# Mutating a minibinder against a kinase-like protein

The target is a kinase-like protein from Agaricomycetidae.

Target sequence: MAPAHMPTIKPFMSRIGIIVVDFEYSAVNPLAFDIANHFHEWTANYHSDVPHILDPSRYPTLEQRRNFYVGYLQHAASSLSDVAGESPSPASEKDLATLERQVRIWSAASHGMWAIWGIVQARDDLARGETQPEFDYIGYAQCRMQSFRREVEALGI

Starting binder: MRRRRSEASRRLQRLVLRKFAEGRKDGLSPEEAFERAAVALTQSDDPEDAEVGRIMLRLLRRR

Predicted starting complex, target first:
């Protein structure tokens, strides 16, 4: 199912051209961050023998990511035409490139954020005296930070 | 694994994301922005939050 959970296109199209500072989650670009989180879910297998390790080879390819963006923006454009009474232009290559750049940056941020979650969960296990935790939260945090470094290096910035 | 987030996790995630976004606006690379956010966390008055920050920096600075 394409992007049923995403914010409406009207704020999104405005936000692609403008860095958003004050949303519910404080100066975060929630659309790009949410898309990145969605793509990272492709890499998880919590039922495997190593549920704390994400598999980056399962991350969607560039073509798959672009198809997601096109479908997402087309769905949002239909909503805008209903509201504005106008037919909005289809997403341009510039719009897709801008969204891809933002998603790649916020993908790295997503890794860092979930590493924080892993660290806190591990601390909670220790505080409870848990000796055989069900999930290796520190290993998870290490995996996410390793992915952070890899993605930042690939960005070249 | 993503079903449960403590209030501490949510608070720290928001703080770090805010600092990251500020660093990016200031022209820092994503790595620099994230490191600055982690350093800010180490300076928290809450010693548990500061410890999370120190662990984050250790993980970030590992090769």
């Amino acid at each position: 199912m394409a992007p049923a959970h995403m914010p409406t296109i009207k704020p999104f199209m405005s936000r692609i051209g403008i860095i958003v500072v004050d949303f519910e989650y404080s100066a975060v670009n929630p659309l790009a961050f949410d898309i990145a989180n969605h793509f990272h879910e492709w890499t998880a297998n919590y039922h495997s023998d190593v549920p704390h390790i994400l598999d980056p080879s399962r991350y969607p390819t560039l073509e798959q990511r672009r198809n997601f963006y096109v479908g997402y923006l087309q769905h949002a454009a239909s909503s805008l035409s209903d509201v504005a009474g106008e037919s909005p232009s289809p997403a341009s290559e510039k719009d897709l490139a801008t969204l891809e750049r933002q998603v790649r940056i916020w993908s790295a941020a997503s890794h860092g954020m979930w590493a924080i979650w892993g660290i806190v969960q591990a601390r909670d296990d220790l505080a409870r005296g848990e000796t055989q935790p069900e999930f290796d939260y520190i290993g998870y945090a290490q995996c996410r930070m390793q992915s952070f470094r890899r993605e930042v290096e690939a960005l070249g910035i | 694994m993503r079903r449960r987030r403590s209030e501490a996790s949510r608070r720290l995630q928001r703080l770090v994301l805010r600092k990251f976004a500020e660093g990016r606006k200031d022209g820092l690379s994503p790595e620099e922005a994230f490191e600055r956010a982690a350093v800010a966390l180490t300076q928290s008055d809450d010693p548990e939050d500061a410890e999370v920050g120190r662990i984050m920096l250790r993980l970030l600075r590992r090769r």

All structures and binding effects here are model predictions, so experiments might show something different.

## S6Y+R18M+F20L

What's your call on S6Y+R18M+F20L in the starting binder: keep, cut, or indifferent? Cut; predicted binding worsens sharply, and no reliable complex emerges. Binder Ser6, in the N-terminal loop, only grazes the target, and Arg18 in helix 1 has no lasting partner. Nearby Phe20, however, rests against target Ile105, Trp106 and Ala109, a hydrophobic patch that leucine may cover poorly. The starting design remains the running best.

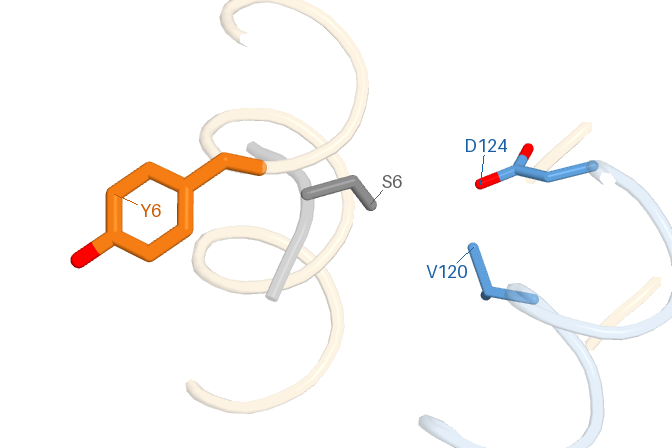
S6Y beside target Val120 and Asp124, with the old side chain gray, the new one orange and target residues blue. Dashes in these pictures mark polar contacts in a single prediction; the text counts only contacts that most of the models share.

## P30E+L59A

Does the P30E+L59A variant hold onto the target as well as the running best? No, it is predicted to hold far less well, with no dependable placement. Binder Pro30 in helix 2 touches target Ile157, while Leu59 in helix 3 meets target Ala141 and Met145. Adding charge at one greasy site and trimming the other could both hurt.

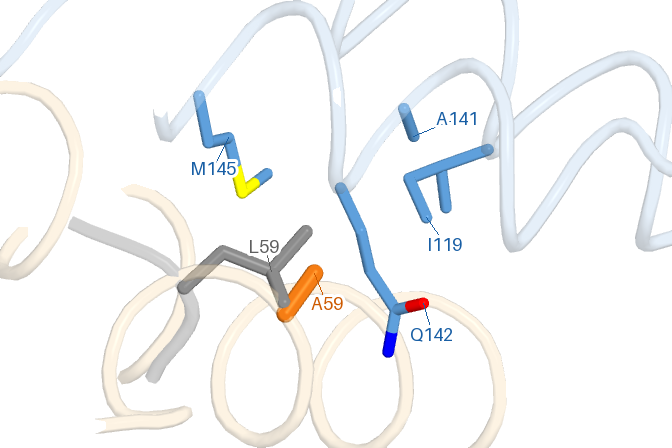
L59A near target Ala141 and Met145.

## R2P+S9A

After R2P+S9A, does the binder attach better than before? Yes, it is predicted to attach better, and becomes the running best. In helix 1, Ala9 settles against target Trp117 and Val120, which the more polar serine only brushed. In the N-terminal loop, Pro2 gives up arginine's salt bridge to target Glu41 but meets Glu134 and forms a backbone hydrogen bond with Tyr137. Binder Arg4 also gains bonds to target Gln121 and Asp125. Either mutation could be responsible.

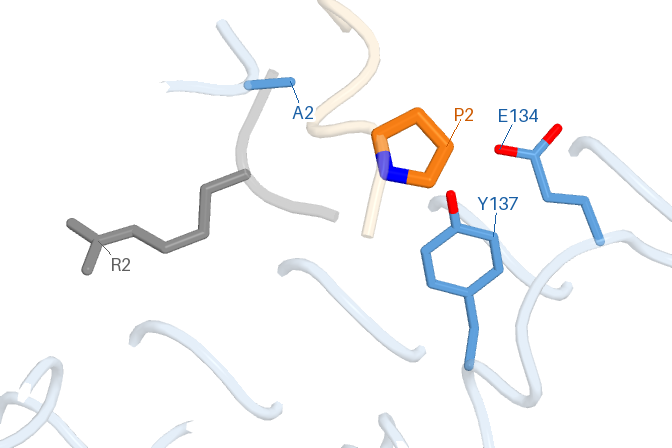
R2P near target Glu134 and Tyr137.

## M1I+P2H

What's the binding verdict on M1I+P2H? Unfavorable: weaker predicted binding. Binder Met1 lies against target Tyr46, Trp117 and Phe135, and Pro2 against Glu134; neither replacement finds a lasting partner. Binder Arg4 loses hydrogen bonds to target Gln121 too, suggesting that the disturbance spreads along the loop.

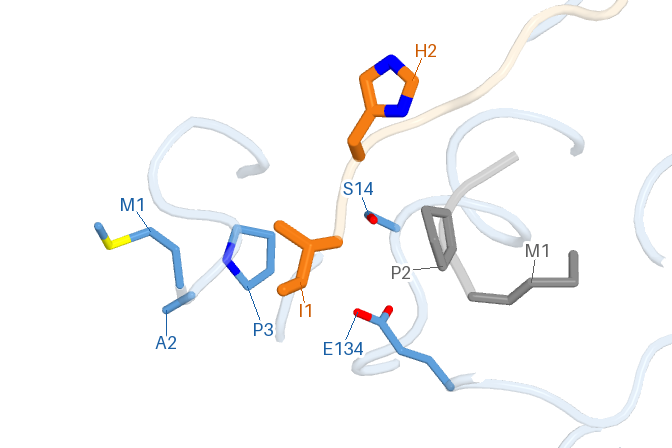
M1I+P2H near target Met1, Ala2, Pro3 and Glu134.

## R3E+R4G+R62L

Would you keep R3E+R4G+R62L, cut it, or shrug? Cut; modelled binding falls steeply. Binder Arg3 and Arg4 form salt bridges with target Glu41 and Asp125, respectively, and both replacements disengage. At the binder's other end, Leu62 lacks the backbone hydrogen bond to target Arg149. Stripping charge pairs while placing glutamate near an acidic partner may explain the drop.

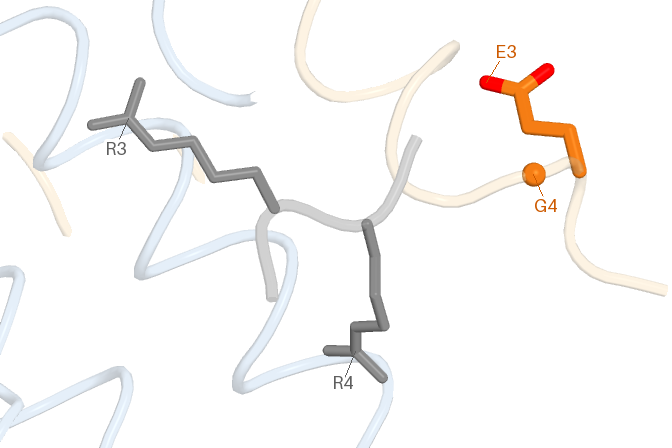
The binder's R3E and R4G, with no target residue close enough to be drawn.

## P2R+E48V+L60Y

Does P2R+E48V+L60Y preserve the binder's grip? No, the predicted grip is much weaker. Restoring binder Arg2 forfeits proline's contacts. In helix 3, Val48 still touches target Arg123 but cannot form glutamate's salt bridge. Tyr60 retains leucine's contacts with target Met145 and Phe148, so the first two mutations are the more visible suspects.

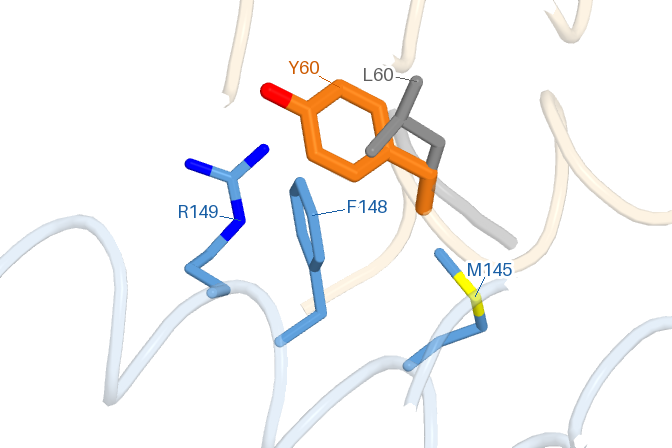
L60Y beside target Met145, Phe148 and Arg149.

## R18P+D49V+L60E

Could you say whether R18P+D49V+L60E improves attachment? No, computed attachment is far poorer, and the binder repositions. Binder Glu60 gains a salt bridge to target Arg149 but loses Phe148. Binder positions 18 and 49 have little contact either way, though proline at 18 could disrupt helix 1. The new charge pair does not rescue this combination.

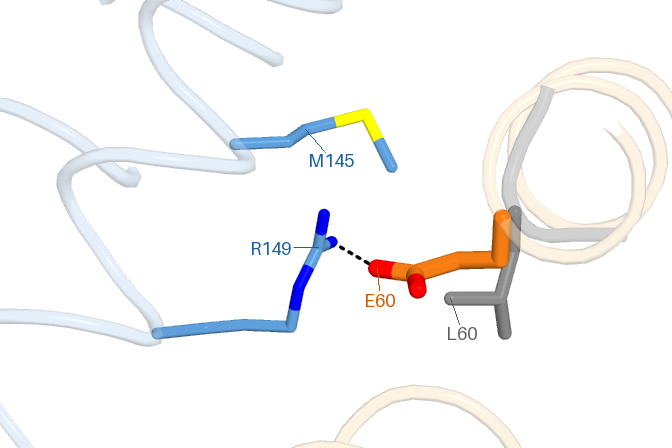
L60E beside target Met145 and Arg149.

## R4F+R62A

What's the verdict on R4F+R62A? Strongly unfavorable: much weaker predicted binding. Binder Ala62 preserves the backbone hydrogen bond to target Arg149. Phe4, however, only skims the target, losing arginine's hydrogen bonds to Gln121 and salt bridge to Asp125. An aromatic ring seems a poor match for these polar partners.

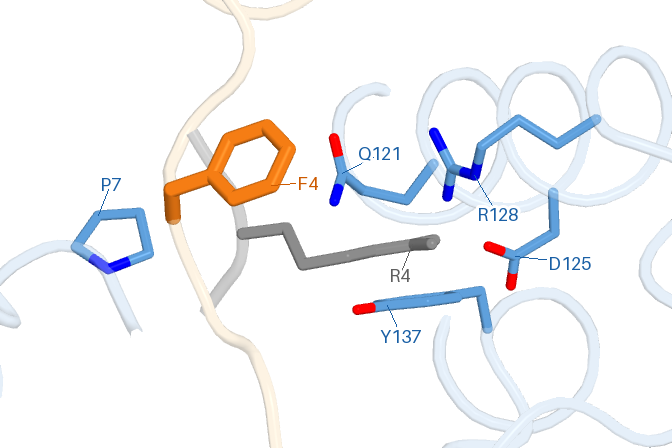
R4F near target Gln121, Asp125 and Tyr137.

## L12D+A21E+R63P

Keep, cut, or indifferent on L12D+A21E+R63P? Cut; predicted binding worsens. In helix 1, Asp12 brings charge near target Ile116 and Val120, while Glu21 keeps target Trp106 but loses Val28. Terminal Pro63 removes a positive charge close to target Arg149. Any relief is apparently outweighed, perhaps by placing acids beside hydrophobic surface.

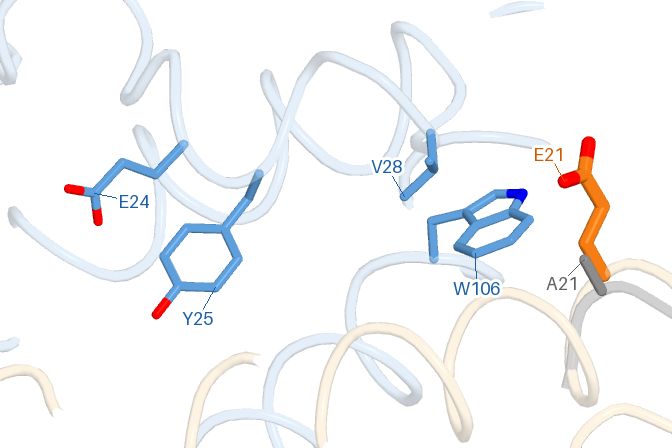
A21E near target Val28 and Trp106.

## F34L+V52L

Does the F34L+V52L variant hold on as well as before? No, its predicted hold is far weaker, and its position is uncertain. Binder Phe34 in helix 2 fits against target Gly112, Met145 and Phe148; Val52 in helix 3 meets target Ile119. Both replacements are hydrophobic, so shape probably matters: leucine may underfill the first site or crowd the second.

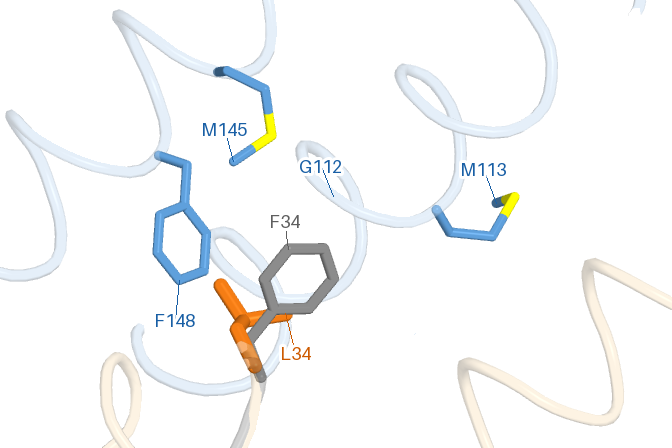
F34L among target Gly112, Met113, Met145 and Phe148.

## M1Q+S29G+F34E

Does the binder attach better after M1Q+S29G+F34E? No, it is expected to attach much less well, and it sits differently. Binder Glu34 abandons phenylalanine's hydrophobic site for a salt bridge with target Arg149. Gln1 loses methionine's aromatic partners, and Gly29, in the loop before helix 2, loses a faint touch on target Ile157. Vacating the Phe34 site is a plausible major cost.

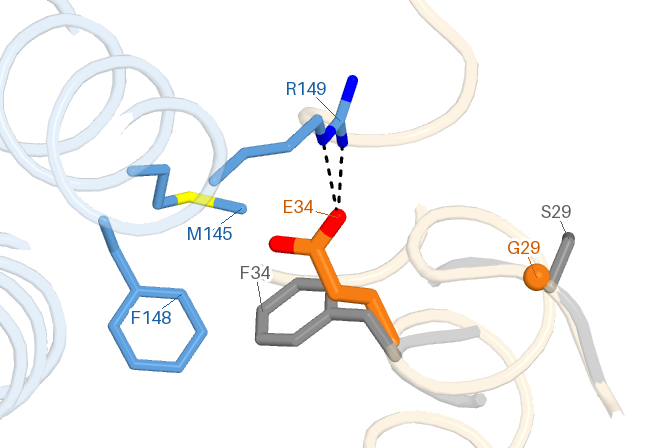
F34E and S29G, with target Met145, Phe148 and Arg149.

## M1G+R3G+L17K

What's the binding verdict on M1G+R3G+L17K? Favorable: stronger predicted binding, making this the running best. Binder Gly1 trades methionine's aromatic contacts for a backbone hydrogen bond to target Glu41, while Gly3 gives up arginine's contacts. Neither original side chain is therefore essential. In helix 1, Lys17 keeps leucine's partners, target Trp106 and Met113, and adds Phe33, presumably using its long hydrocarbon stem. No single mutation can be credited.

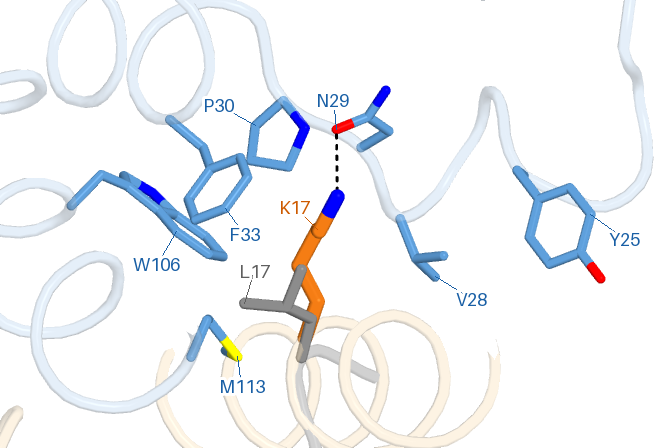
L17K among target Phe33, Trp106 and Met113.

## Q13M+M56T

What's your call on Q13M+M56T: keep, cut, or indifferent? Indifferent; predicted binding is flat, so the running best stands. In helix 1, Met13 swaps glutamine's hydrogen bond to the target Met113 backbone for contact with Trp114 and Trp117. In helix 3, the shorter Thr56 retains target Ile116 but loses Ala115, Ile119 and Met145. Gains and losses may cancel.

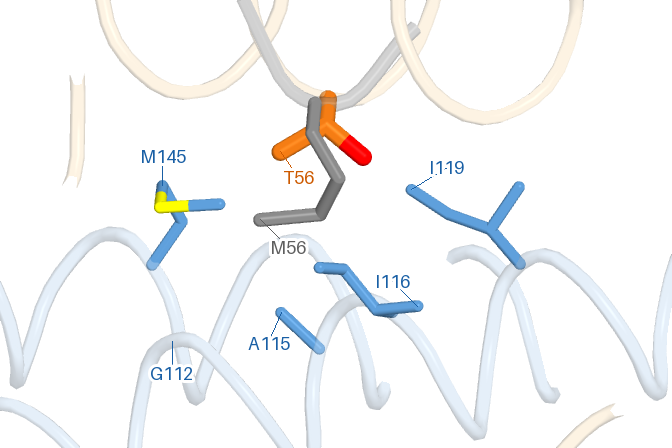
M56T near target Ala115, Ile116, Ile119 and Met145.

## R14Q+L60V

Does R14Q+L60V hold onto the target as well as before? Yes, about as well in the prediction, though it is not carried forward. Binder position 14 in helix 1 has no lasting partner either way. Val60 loses target Phe148 but keeps Met145, suggesting that a smaller hydrophobic side chain suffices.

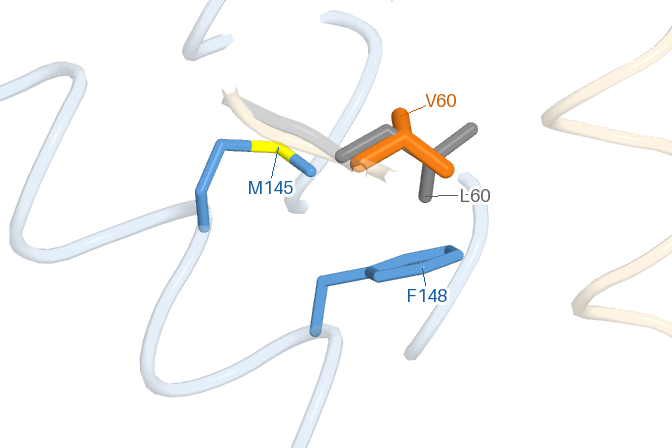
L60V beside target Met145 and Phe148.

## R14S+F20L

Could you say whether R14S+F20L improves attachment? No, predicted attachment is far worse, with no trustworthy binding arrangement. Binder position 14 has just tolerated glutamine, whereas both variants carrying F20L collapse. This points toward, without proving, a need for the Phe20 ring against target Ile105, Trp106 and Ala109.

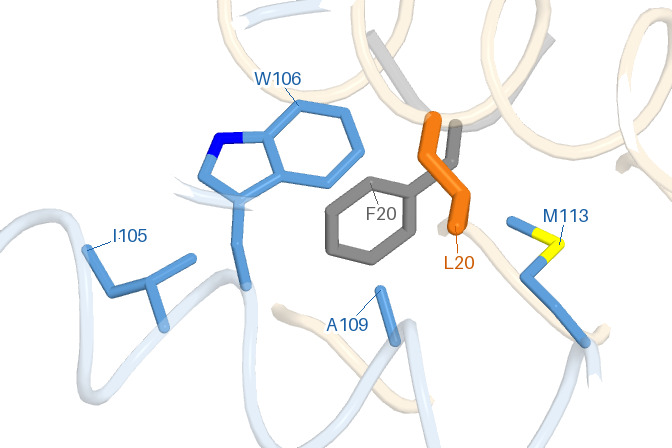
F20L beside target Ile105, Trp106, Ala109 and Met113.

## R4F+Q13M+I55E

What's the verdict on R4F+Q13M+I55E? Unfavorable: weaker modelled binding. Binder Met13 makes the same contacts as in the neutral Q13M+M56T trial. Phe4 loses arginine's hydrogen bond to target Tyr137, and Glu55 in helix 3 sets a charge against target Ile119, where isoleucine offered a nonpolar match. These two are the likelier causes.

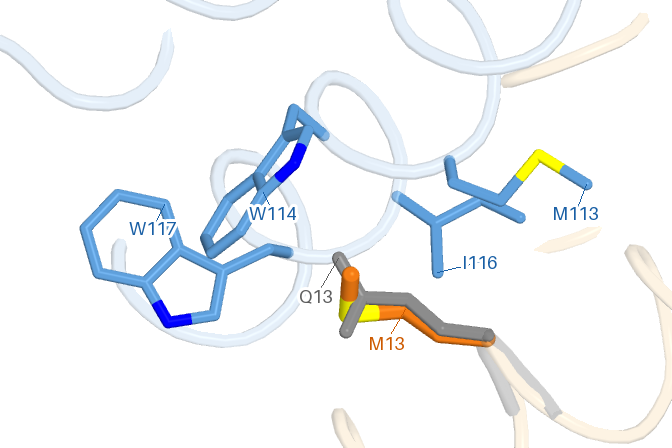
Q13M among target Met113, Trp114, Ile116 and Trp117.

## A21V+S29P+L60G

Would you keep A21V+S29P+L60G, cut it, or shrug? Cut; computed binding declines. Binder Val21 still meets target Trp106, and Pro29 sits more closely against target Ile157. Gly60, however, loses leucine's packing with target Met145 and Phe148. Unlike valine, glycine offers no side chain, and it may also loosen helix 3.

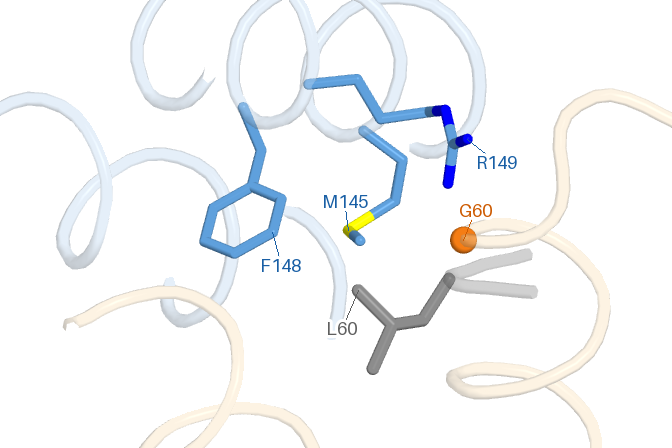
L60G near target Met145, Phe148 and Arg149.

## R5Y+Q13L+R63E

Does R5Y+Q13L+R63E preserve the binder's hold? No, it is predicted to hold less well. Binder Leu13 gains target Ile116 but loses the hydrogen bond to Met113, without reaching the tryptophans as methionine does. Binder Ala9 also loses target Trp117. Tyr5 and Glu63, in the terminal loops, find no lasting partners, so removing the like charge near target Arg149 brings no evident reward.

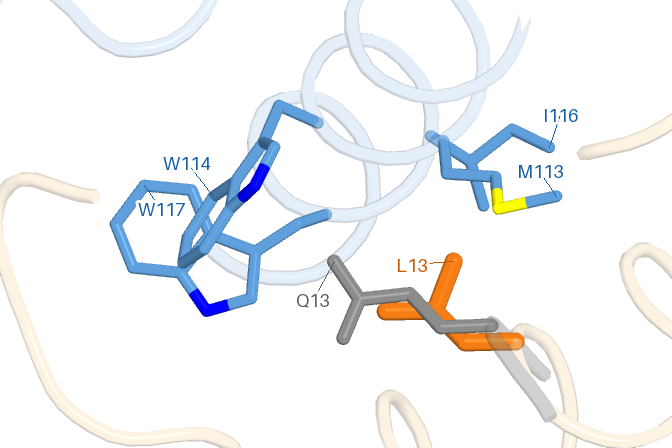
Q13L among target Met113, Trp114, Ile116 and Trp117.

## K17E+A21P+R62L

After K17E+A21P+R62L, does the binder attach better? No, predicted attachment is much poorer, and no convincing complex forms. Binder Lys17 and Ala21 both meet target Trp106. Glutamate has less hydrocarbon to offer than lysine, and proline may distort helix 1. Binder Arg62 only brushes target Gln142 and Arg149, making its replacement a less obvious cause.

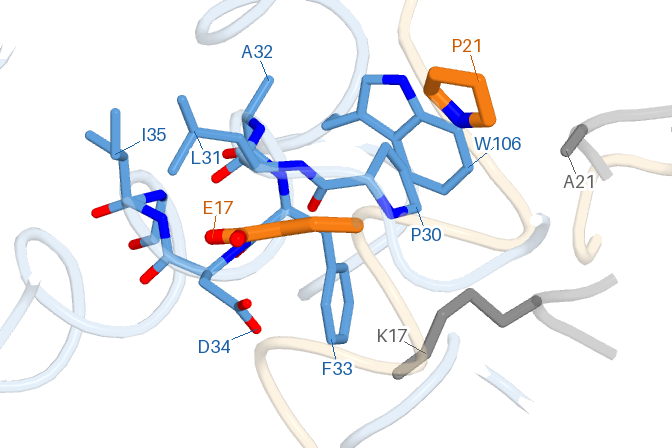
K17E and A21P near target Phe33, Asp34 and Trp106.

## What this target wants from a binder

The overall best design carries M1G+R2P+R3G+S9A+L17K. It has a confidently modelled interface and is predicted to bind far better than the start.

Final binder: GPGRRSEAARRLQRLVKRKFAEGRKDGLSPEEAFERAAVALTQSDDPEDAEVGRIMLRLLRRR

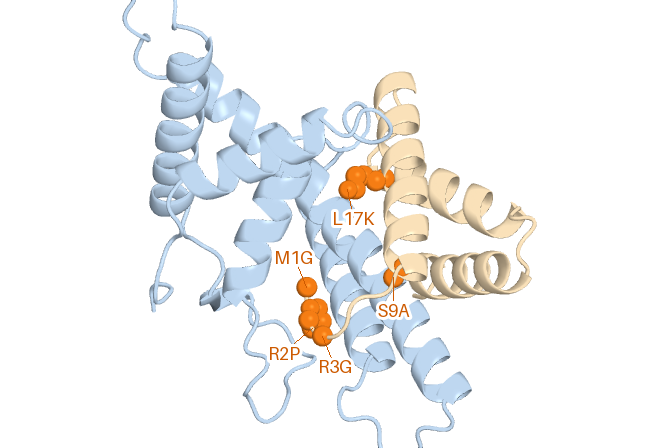
The whole final complex, with the target pale blue, the binder pale orange and side chains that differ from the start as orange spheres.

The predictions favor a broad hydrophobic interface, although mutations were always combined and individual preferences are inferred. Binder Phe20 against target Ile105, Trp106 and Ala109, and Phe34 against target Gly112, Met145 and Phe148, appear to need their aromatic rings. Along helix 1, the models favor small Ala9 against target Trp117 and Val120, Val16 against Met113 and Ile116, and a long hydrocarbon stem at position 17 against Phe33, Trp106 and Met113.

In helix 3, they favor nonpolar Val52 and Ile55 against target Ile119, and Leu59 against target Ala141 and Met145. Positions 56 and 60 tolerate smaller side chains in the combinations tried, with threonine and valine, respectively.

Polar contacts complete the favored design: binder Arg4 with target Tyr137, Gln13 with the target Met113 backbone, and Glu48 with target Arg123, alongside a compact Gly-Pro-Gly N-terminus. The predictions argue against acids on hydrophobic patches, prolines within helix 1, glycine at position 60, and trading hydrophobic packing for a salt bridge to target Arg149.